The target is a bacterial SinR family protein.

Target sequence: MNTYLISYDMAGGGDYDALHEAIKAYGHWAHITESLFAVKSSLSAKEIRDDIWQYLPSGSRLIIVKSGTESAWSNVICTNEWLKKNL

Starting minibinder: NNEDEDDVDLEDLSPDELARFLARLFRRITRELRRDGRKASKKQRRIFIEMMREIIDSYGNYFENADVSEEAEDAFYNAANELSEALRALEQ

Modelled complex:
């Protein structure tokens, strides 16, 4: 499995609860900032993008990035240890 | 023996047993916070949030070095991440 960052800007009229439910359905997730999640998945970035894009209304923005080799964070929503283990 | 069963504490649980126990506890706390957390004063909320974050971080660090199954560890983190969301919401 790889770790992917999911960053979005939701256009007006979007359903945040439905989007968050879809992300959490991956079963391995962290809510990092208000509009930034991480998931672990065996899917490709393209497959995750296509899956998540369905929940975003026209005019939204989305990027999926595979986690790299270096990271740092401060005052995030999720647990620090999940990020240490998986990011 | 029955006399020792009531004295079992968290330190006596296997890593898997502890992770599952914490997951259940964190889910209960999350439900209570989402329902009633804002009834506490801002000072009481801040103290509770700081305490819970320290507890979550401490057990997360413990599980990094423990012989915990992937399944039990996932249960812990899913519950801990839900609780972390609720704590952040309560801060606002």

All structures and effects on binding are computed in silico rather than measured.

The first variant makes the swap E73P in binder helix 4, where Glu73 lies against target Lys85 and forms a salt bridge with it. By the model's reckoning, it is a weaker binder than the starting design, which remains the parent sequence. No reliable complex emerges. Proline removes the charge and probably disturbs the helix too.

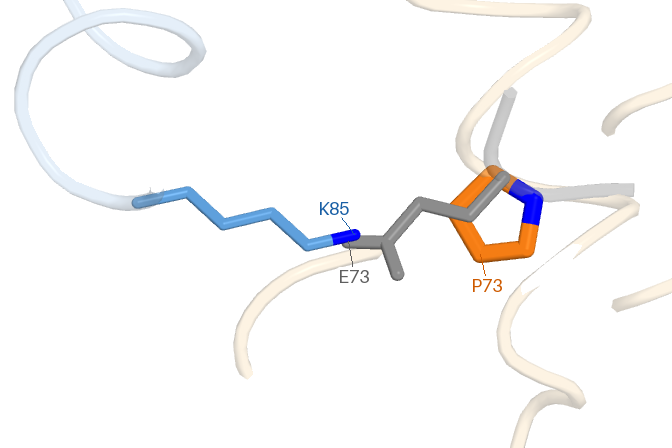
E73P beside target Lys85, with the old side chain gray, the new one orange and the target blue. The close-ups each come from a single predicted structure, whose polar contacts are dashed; the text follows the consensus of the predictions, so the two can differ.

D57E lengthens an acid in binder helix 3 that only grazes target Asn80 and Glu81. Predicted affinity rises, and this variant becomes the parent sequence. Glu57 now rests against target Glu81 despite their like charges, so the extra methylene may gain more in packing than it costs in repulsion.

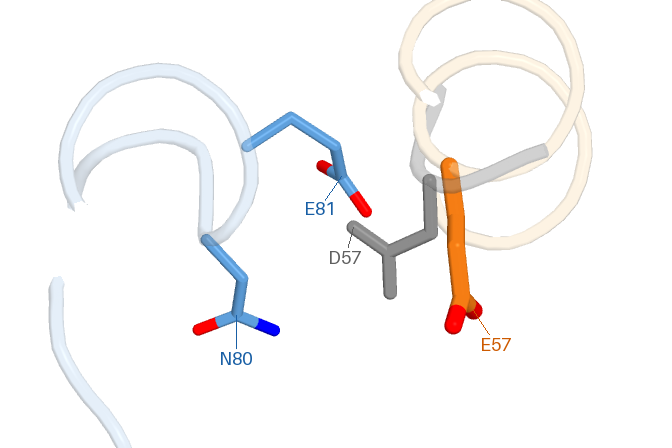
D57E with target Asn80 and Glu81.

In G60R/N81M/R88S, binder Gly60 starts out just brushing target Glu81. Asn81 lies against target Trp29 and hydrogen-bonds to its backbone and to Thr79, while Arg88 bonds to target Asn75 and the Val76 backbone and touches Ile77. Modeling suggests that these swaps greatly loosen binding. The binder cannot be placed with confidence; lost hydrogen bonds may contribute, but no swap can be singled out.

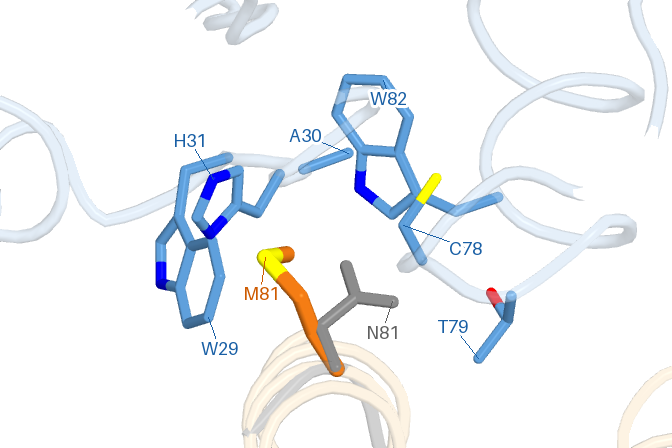
N81M laid onto the parent's pose, near target Trp29, Cys78 and Thr79.

E57R/E64L/E85A removes three binder acids: Glu57 beside target Glu81, Glu64 paired with target Lys84, and Glu85, which pairs with target Lys24, hydrogen-bonds to His31 and touches Trp29 and Ile77. In silico, the combination should lower affinity sharply. It yields no dependable pose, plausibly because the salt bridges go together.

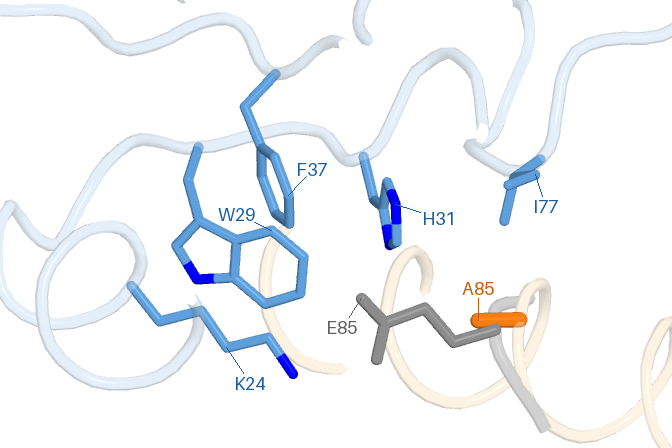
E85A with target Lys24, Trp29, His31 and Ile77.

N1Q/M52I/S84N changes binder Asn1 and Met52, neither in steady contact with the target, and Ser84, which sits against target Cys78. The model rates this a far weaker binder than the parent sequence and finds no convincing way to dock it. A polar amide may suit the surface at Cys78 poorly, though an effect of Ile52 on helix 3 is also possible.

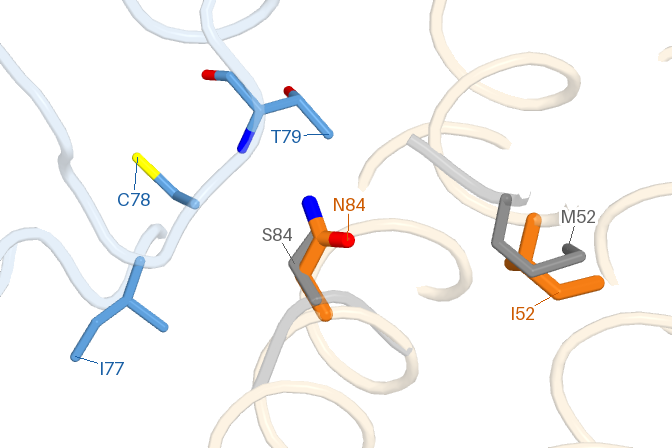
S84N and M52I with target Ile77, Cys78 and Thr79.

G60A/N61V/R88W modifies binder Gly60 and Asn61, both at the fringe of target Glu81, and Arg88, which contacts target Asn75, Val76 and Ile77. Computed affinity rises, and all three swaps are kept. Ala60 and Val61 settle against target Glu81, and Trp88 covers target Glu34 and Ile77. The added nonpolar surface seems to outweigh the loss of the arginine's hydrogen bonds and some contacts elsewhere, although each swap's share is unknown.

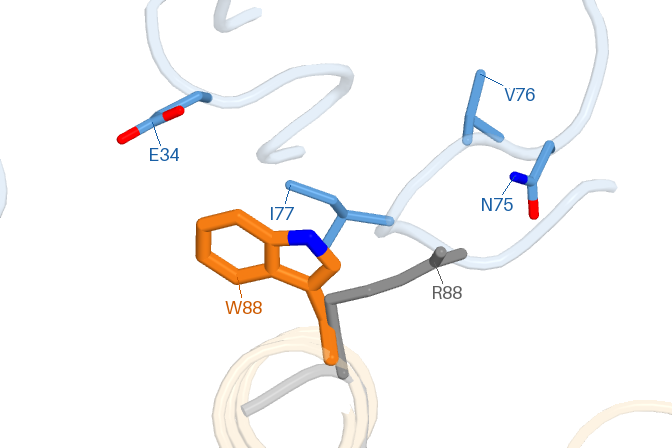
R88W with target Glu34, Asn75, Val76 and Ile77.

E57Q/E70Q/E85D alters binder Glu57, near target Glu81; Glu70, which has no steady partner; and Glu85, which holds target Lys24 and His31. The modeled complex suggests much looser binding. Gln57 hydrogen-bonds to target Glu81, and Gln70 skims target Lys85. Asp85 keeps the salt bridge and hydrogen bond but no longer packs against His31, and binder Ser84 leaves target Cys78. The shorter acid may fit less well, though these changes hardly explain so large a drop.

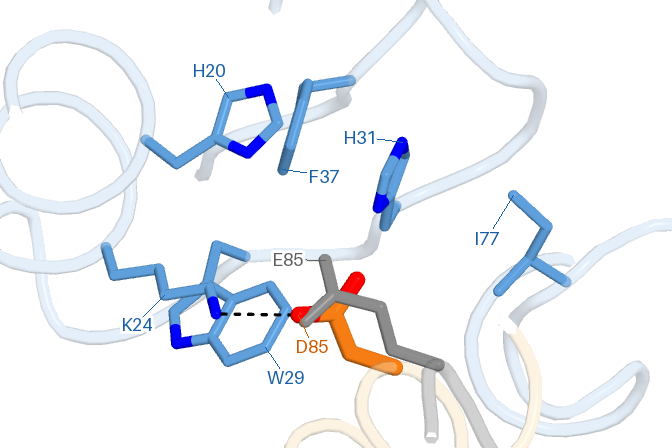
E85D with target Lys24, Trp29 and His31.

A60G/D74P/N81S replaces binder Ala60, against target Glu81; Asp74, against target His28; and Asn81, bonded to target Trp29 and Thr79. In silico, affinity should fall steeply. There is no trustworthy pose to inspect. Glycine and proline both tend to destabilize helices, and serine may be too short to make the asparagine's bonds.

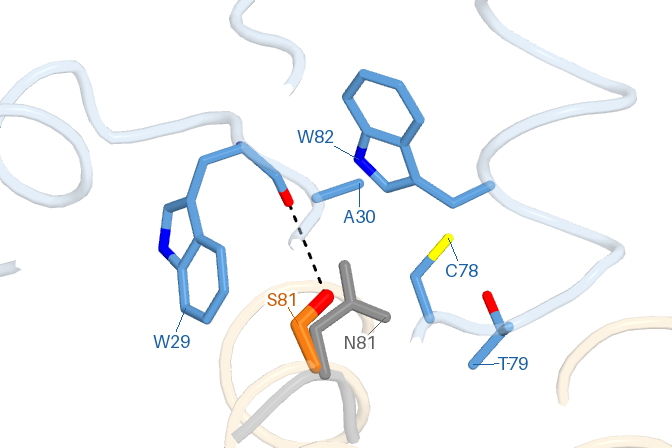
N81S with target Trp29, Cys78 and Thr79.

E64Y/N81F/S84A gives up binder Glu64's salt bridge to target Lys84 and Asn81's bonds to target Trp29 and Thr79, and trims Ser84 beside target Cys78. By the model's estimate, it binds more weakly than the parent sequence. Tyr64 meets target Glu81 and Lys85, Ala84 meets target Ile77, and Phe81 nestles among target Trp29, Ala30, Cys78, Thr79 and Trp82. This broad packing apparently cannot replace the polar contacts.

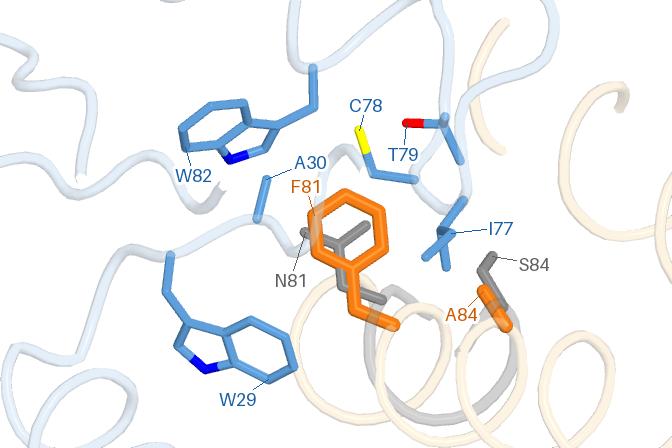
N81F and S84A with target Trp29, Ile77, Thr79 and Trp82.

N81E/S84L/A89R reworks binder helix 4 at Asn81, bonded to target Trp29 and Thr79; Ser84, against target Cys78; and Ala89, which has no steady contact. Predicted affinity goes up, making this the new parent sequence. Binder Glu81 hydrogen-bonds to the backbone and side chain of target Thr79 while touching Trp29 and Cys78. Leu84 covers target Cys78 and Thr79, and Arg89 bonds to target His20. In helix 3, Arg53 gains bonds to the target backbone at Val76 and Ile77, as does Glu57 at Asn80. The set probably helps by adding packing while keeping a polar partner for Thr79.

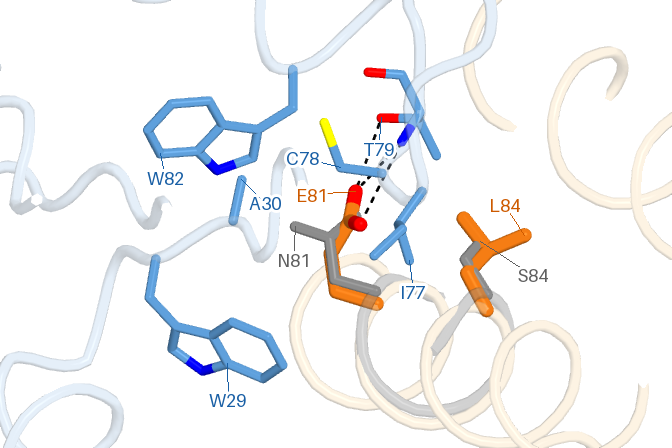
N81E and S84L with target Trp29, Cys78 and Thr79.

R53A/E64R/E85I replaces binder Arg53, bonded to the target backbone; Glu64, near the like charge of target Glu81; and Glu85, the partner of target Lys24 and His31. The modeled complex points to looser binding. Ala53 loses touch, Arg64 pairs with target Glu81, and Ile85 lies on target Trp29 and His31. The pose shifts, and Arg89 releases target His20. The new salt bridge seems not to make up for Glu85's lost polar contacts.

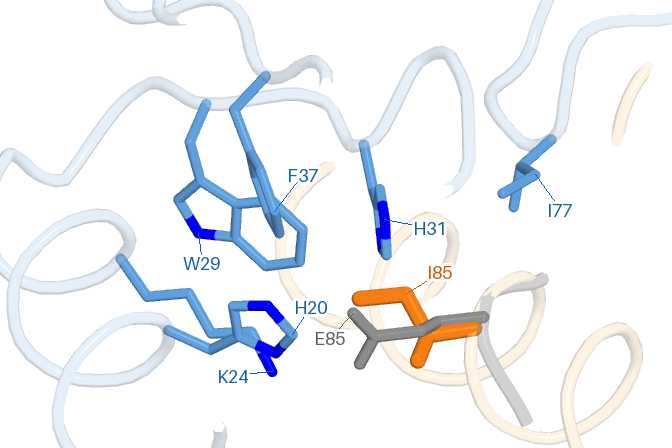
E85I with target Lys24, Trp29 and His31.

D7E/M51F/E57R changes binder Asp7 and Met51, both without steady target contacts, and Glu57, which bonds to the backbone of target Asn80 near Glu81. In silico, this should lower affinity. Arg57 turns to the backbone of target Val76 and Ile77, taking over from binder Arg53. Losing the Asn80 contact may be the cost, but the other swaps could also affect the binder's fold.

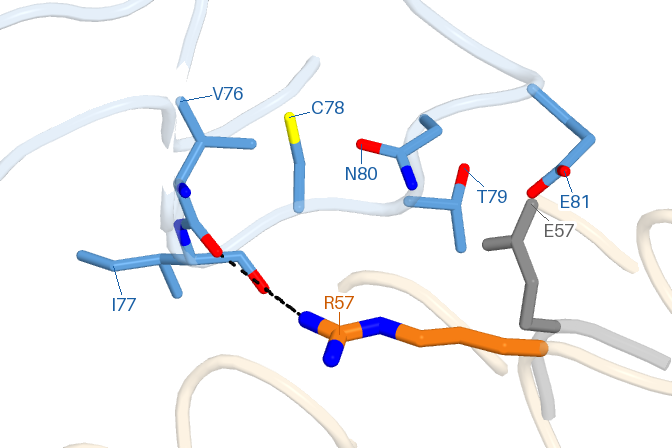
E57R with target Val76, Ile77, Asn80 and Glu81.

A60G/E81N/R89A restores starting residues in place of binder Ala60, against target Glu81; binder Glu81, on target Trp29, Cys78 and Thr79; and Arg89, bonded to target His20. The model reckons this a much weaker binder than the parent sequence. Asn81 recovers its original bonds but misses Cys78, Gly60 makes little contact and Ala89 none that lasts. Helix 3 also loses its bonds to the target backbone. Leu84 is still present, so it appears insufficient to sustain the earlier gain in this setting.

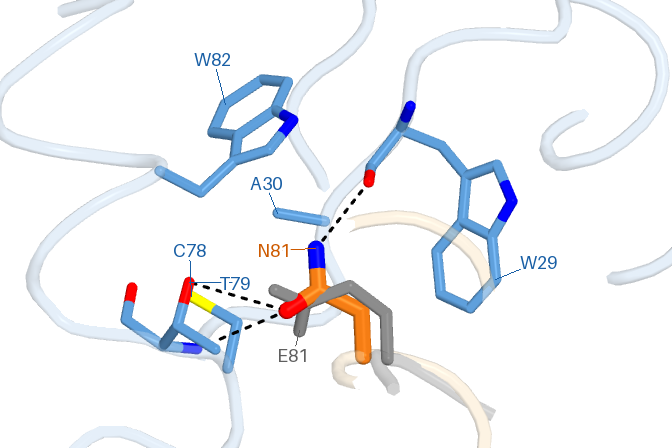
E81N with target Trp29, Cys78 and Thr79.

E85P modifies only binder Glu85, which pairs with target Lys24 and hydrogen-bonds to His31. Expected affinity falls. Pro85 touches target His31 and Ile77 but can make neither polar interaction, and binder Trp88 slips off His31. This suggests that the glutamate matters, although proline may also strain helix 4.

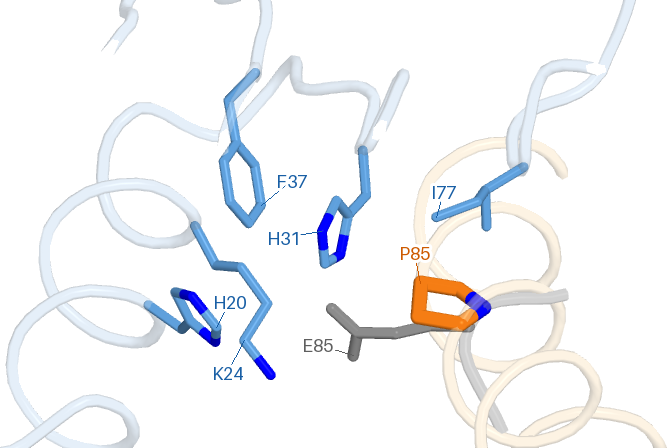
E85P with target Lys24, His31 and Ile77.

R53K keeps the positive charge of binder Arg53, which bonds to the backbone of target Val76 and Ile77. The modeled complex suggests essentially unchanged binding, and the parent sequence stays as it is. Lys53 makes no steady contact, so the arginine's hydrogen bonds probably contribute little.

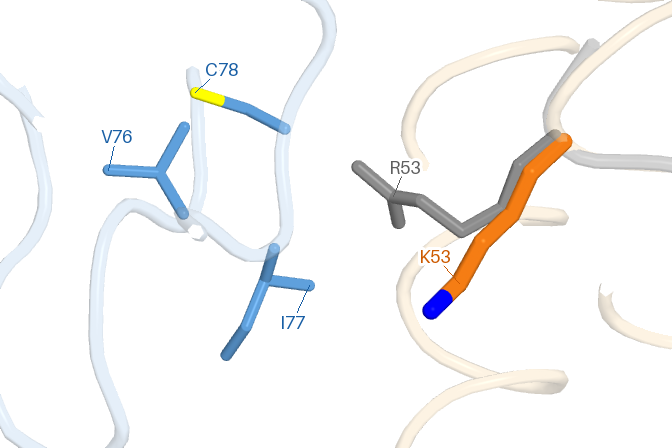
R53K with target Val76, Ile77 and Cys78.

D74I puts a branched nonpolar side chain in place of binder Asp74, which scarcely reaches target His28. In silico, the swap should leave affinity about the same, and it is not carried forward. Ile74 does lie against His28, but extra contact here seems to be worth little.

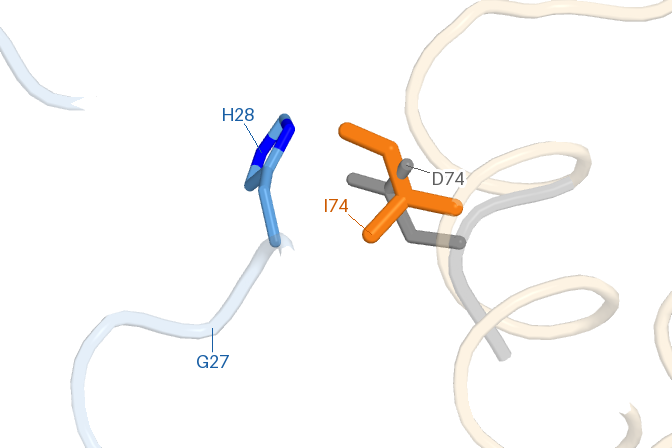
D74I with target Gly27 and His28.

R53F/A60E/E85Q changes binder Arg53, on the target backbone; Ala60, against target Glu81; and Glu85, on target Lys24 and His31. By the model's account, the variant is a far weaker binder. Phe53 has no steady partner, Glu60 presses on target Thr79 and Glu81, and binder Glu57 leaves target Asn80. Gln85 hydrogen-bonds to both of the old partners but cannot form a salt bridge. That loss and a larger, acidic residue at position 60 are both plausible causes.

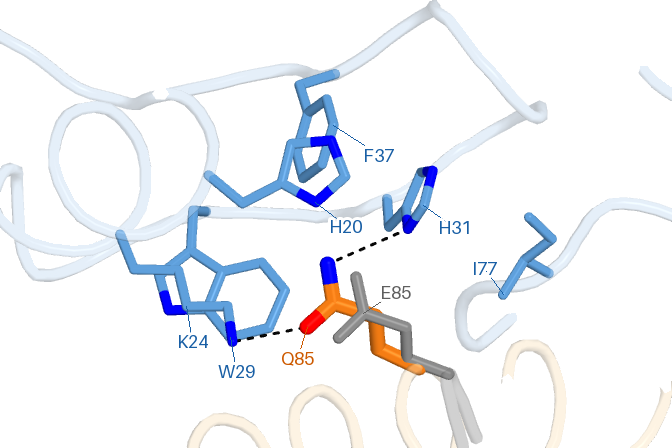
E85Q with target His20, Lys24 and His31.

V61K/D74T/W88N alters binder Val61, against target Glu81; Asp74, at the edge of target His28; and Trp88, spread over target His31, Glu34 and Ile77. Predicted affinity drops heavily. Lys61 and Thr74 lie against the same neighbors as before, whereas Asn88 retains only Ile77, and binder Glu57 loses target Asn80. Removing the broad indole ring is a likely contributor, though it is not tested alone.

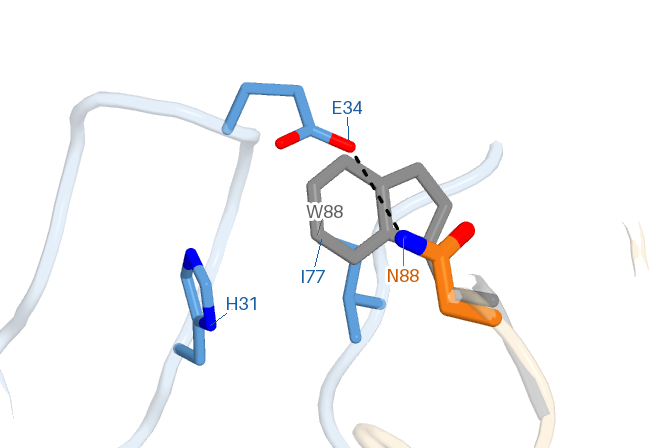
W88N with target His31, Glu34 and Ile77.

E57V/E64D/E85A shortens binder Glu57, on target Asn80; Glu64, near target Glu81; and Glu85, on target Lys24 and His31. The modeled complex indicates far looser binding than with the parent sequence. Val57 only brushes target Glu81, Asp64 has no steady contact, and Ala85 hardly reaches target His31 and Ile77. The smaller side chains probably leave polar partners unserved along both helices.

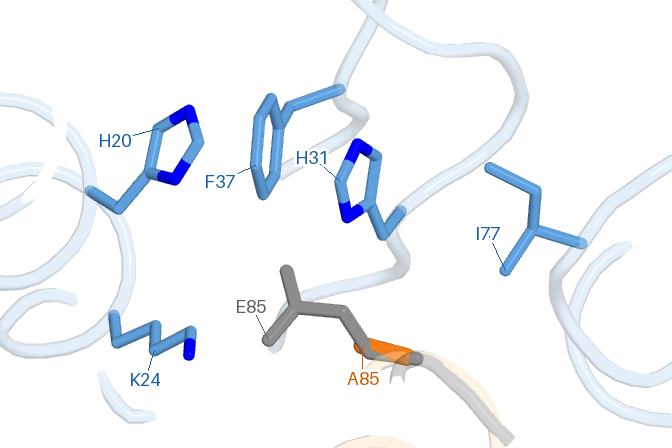
E85A with target Lys24, His31 and Ile77.

The best design overall carries D57E/G60A/N61V/N81E/S84L/R88W/A89R. It is predicted to bind far better than the starting design, with a confidently modeled interface.

Final sequence: NNEDEDDVDLEDLSPDELARFLARLFRRITRELRRDGRKASKKQRRIFIEMMREIIESYAVYFENADVSEEAEDAFYNAAEELLEALWRLEQ

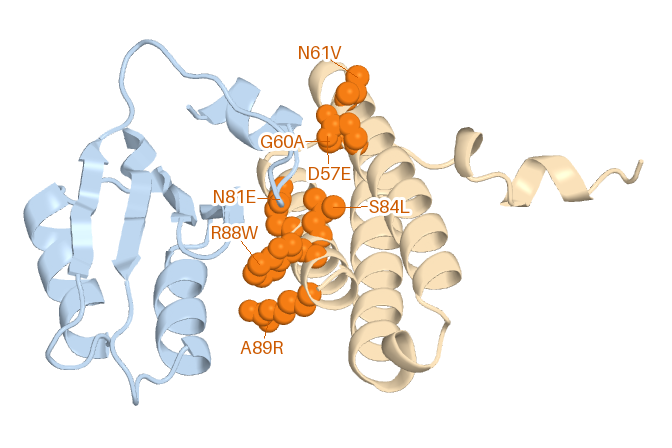
The final complex, with the target pale blue, the binder pale orange and side chains that differ from the start as orange spheres.

The predictions favor a binder whose helix 4 carries most of the interface through a mix of polar and nonpolar contacts. At binder position 85 they favor glutamate, with the charge to pair with target Lys24 and the length to lie against His31. Every variant replacing it is predicted to be weaker, though only proline is tried alone. Position 81 appears to need a side chain that hydrogen-bonds to target Thr79 while touching Trp29, and glutamate serves in the best combination. Nearby, the favored residues are Leu84 over target Cys78 and Thr79, Trp88 over target His31, Glu34 and Ile77, and Arg89 reaching target His20, each introduced alongside other swaps.

On helix 3, the predictions favor Glu57 reaching target Asn80, with the small nonpolar Ala60 and Val61 against target Glu81. Binder positions 53 and 74 tolerate lysine and isoleucine, respectively, without gain. The predictions disfavor proline in helix 4, along with combinations that shorten or neutralize Glu85, shrink Trp88, or trade the hydrogen bonds at position 81 for nonpolar bulk.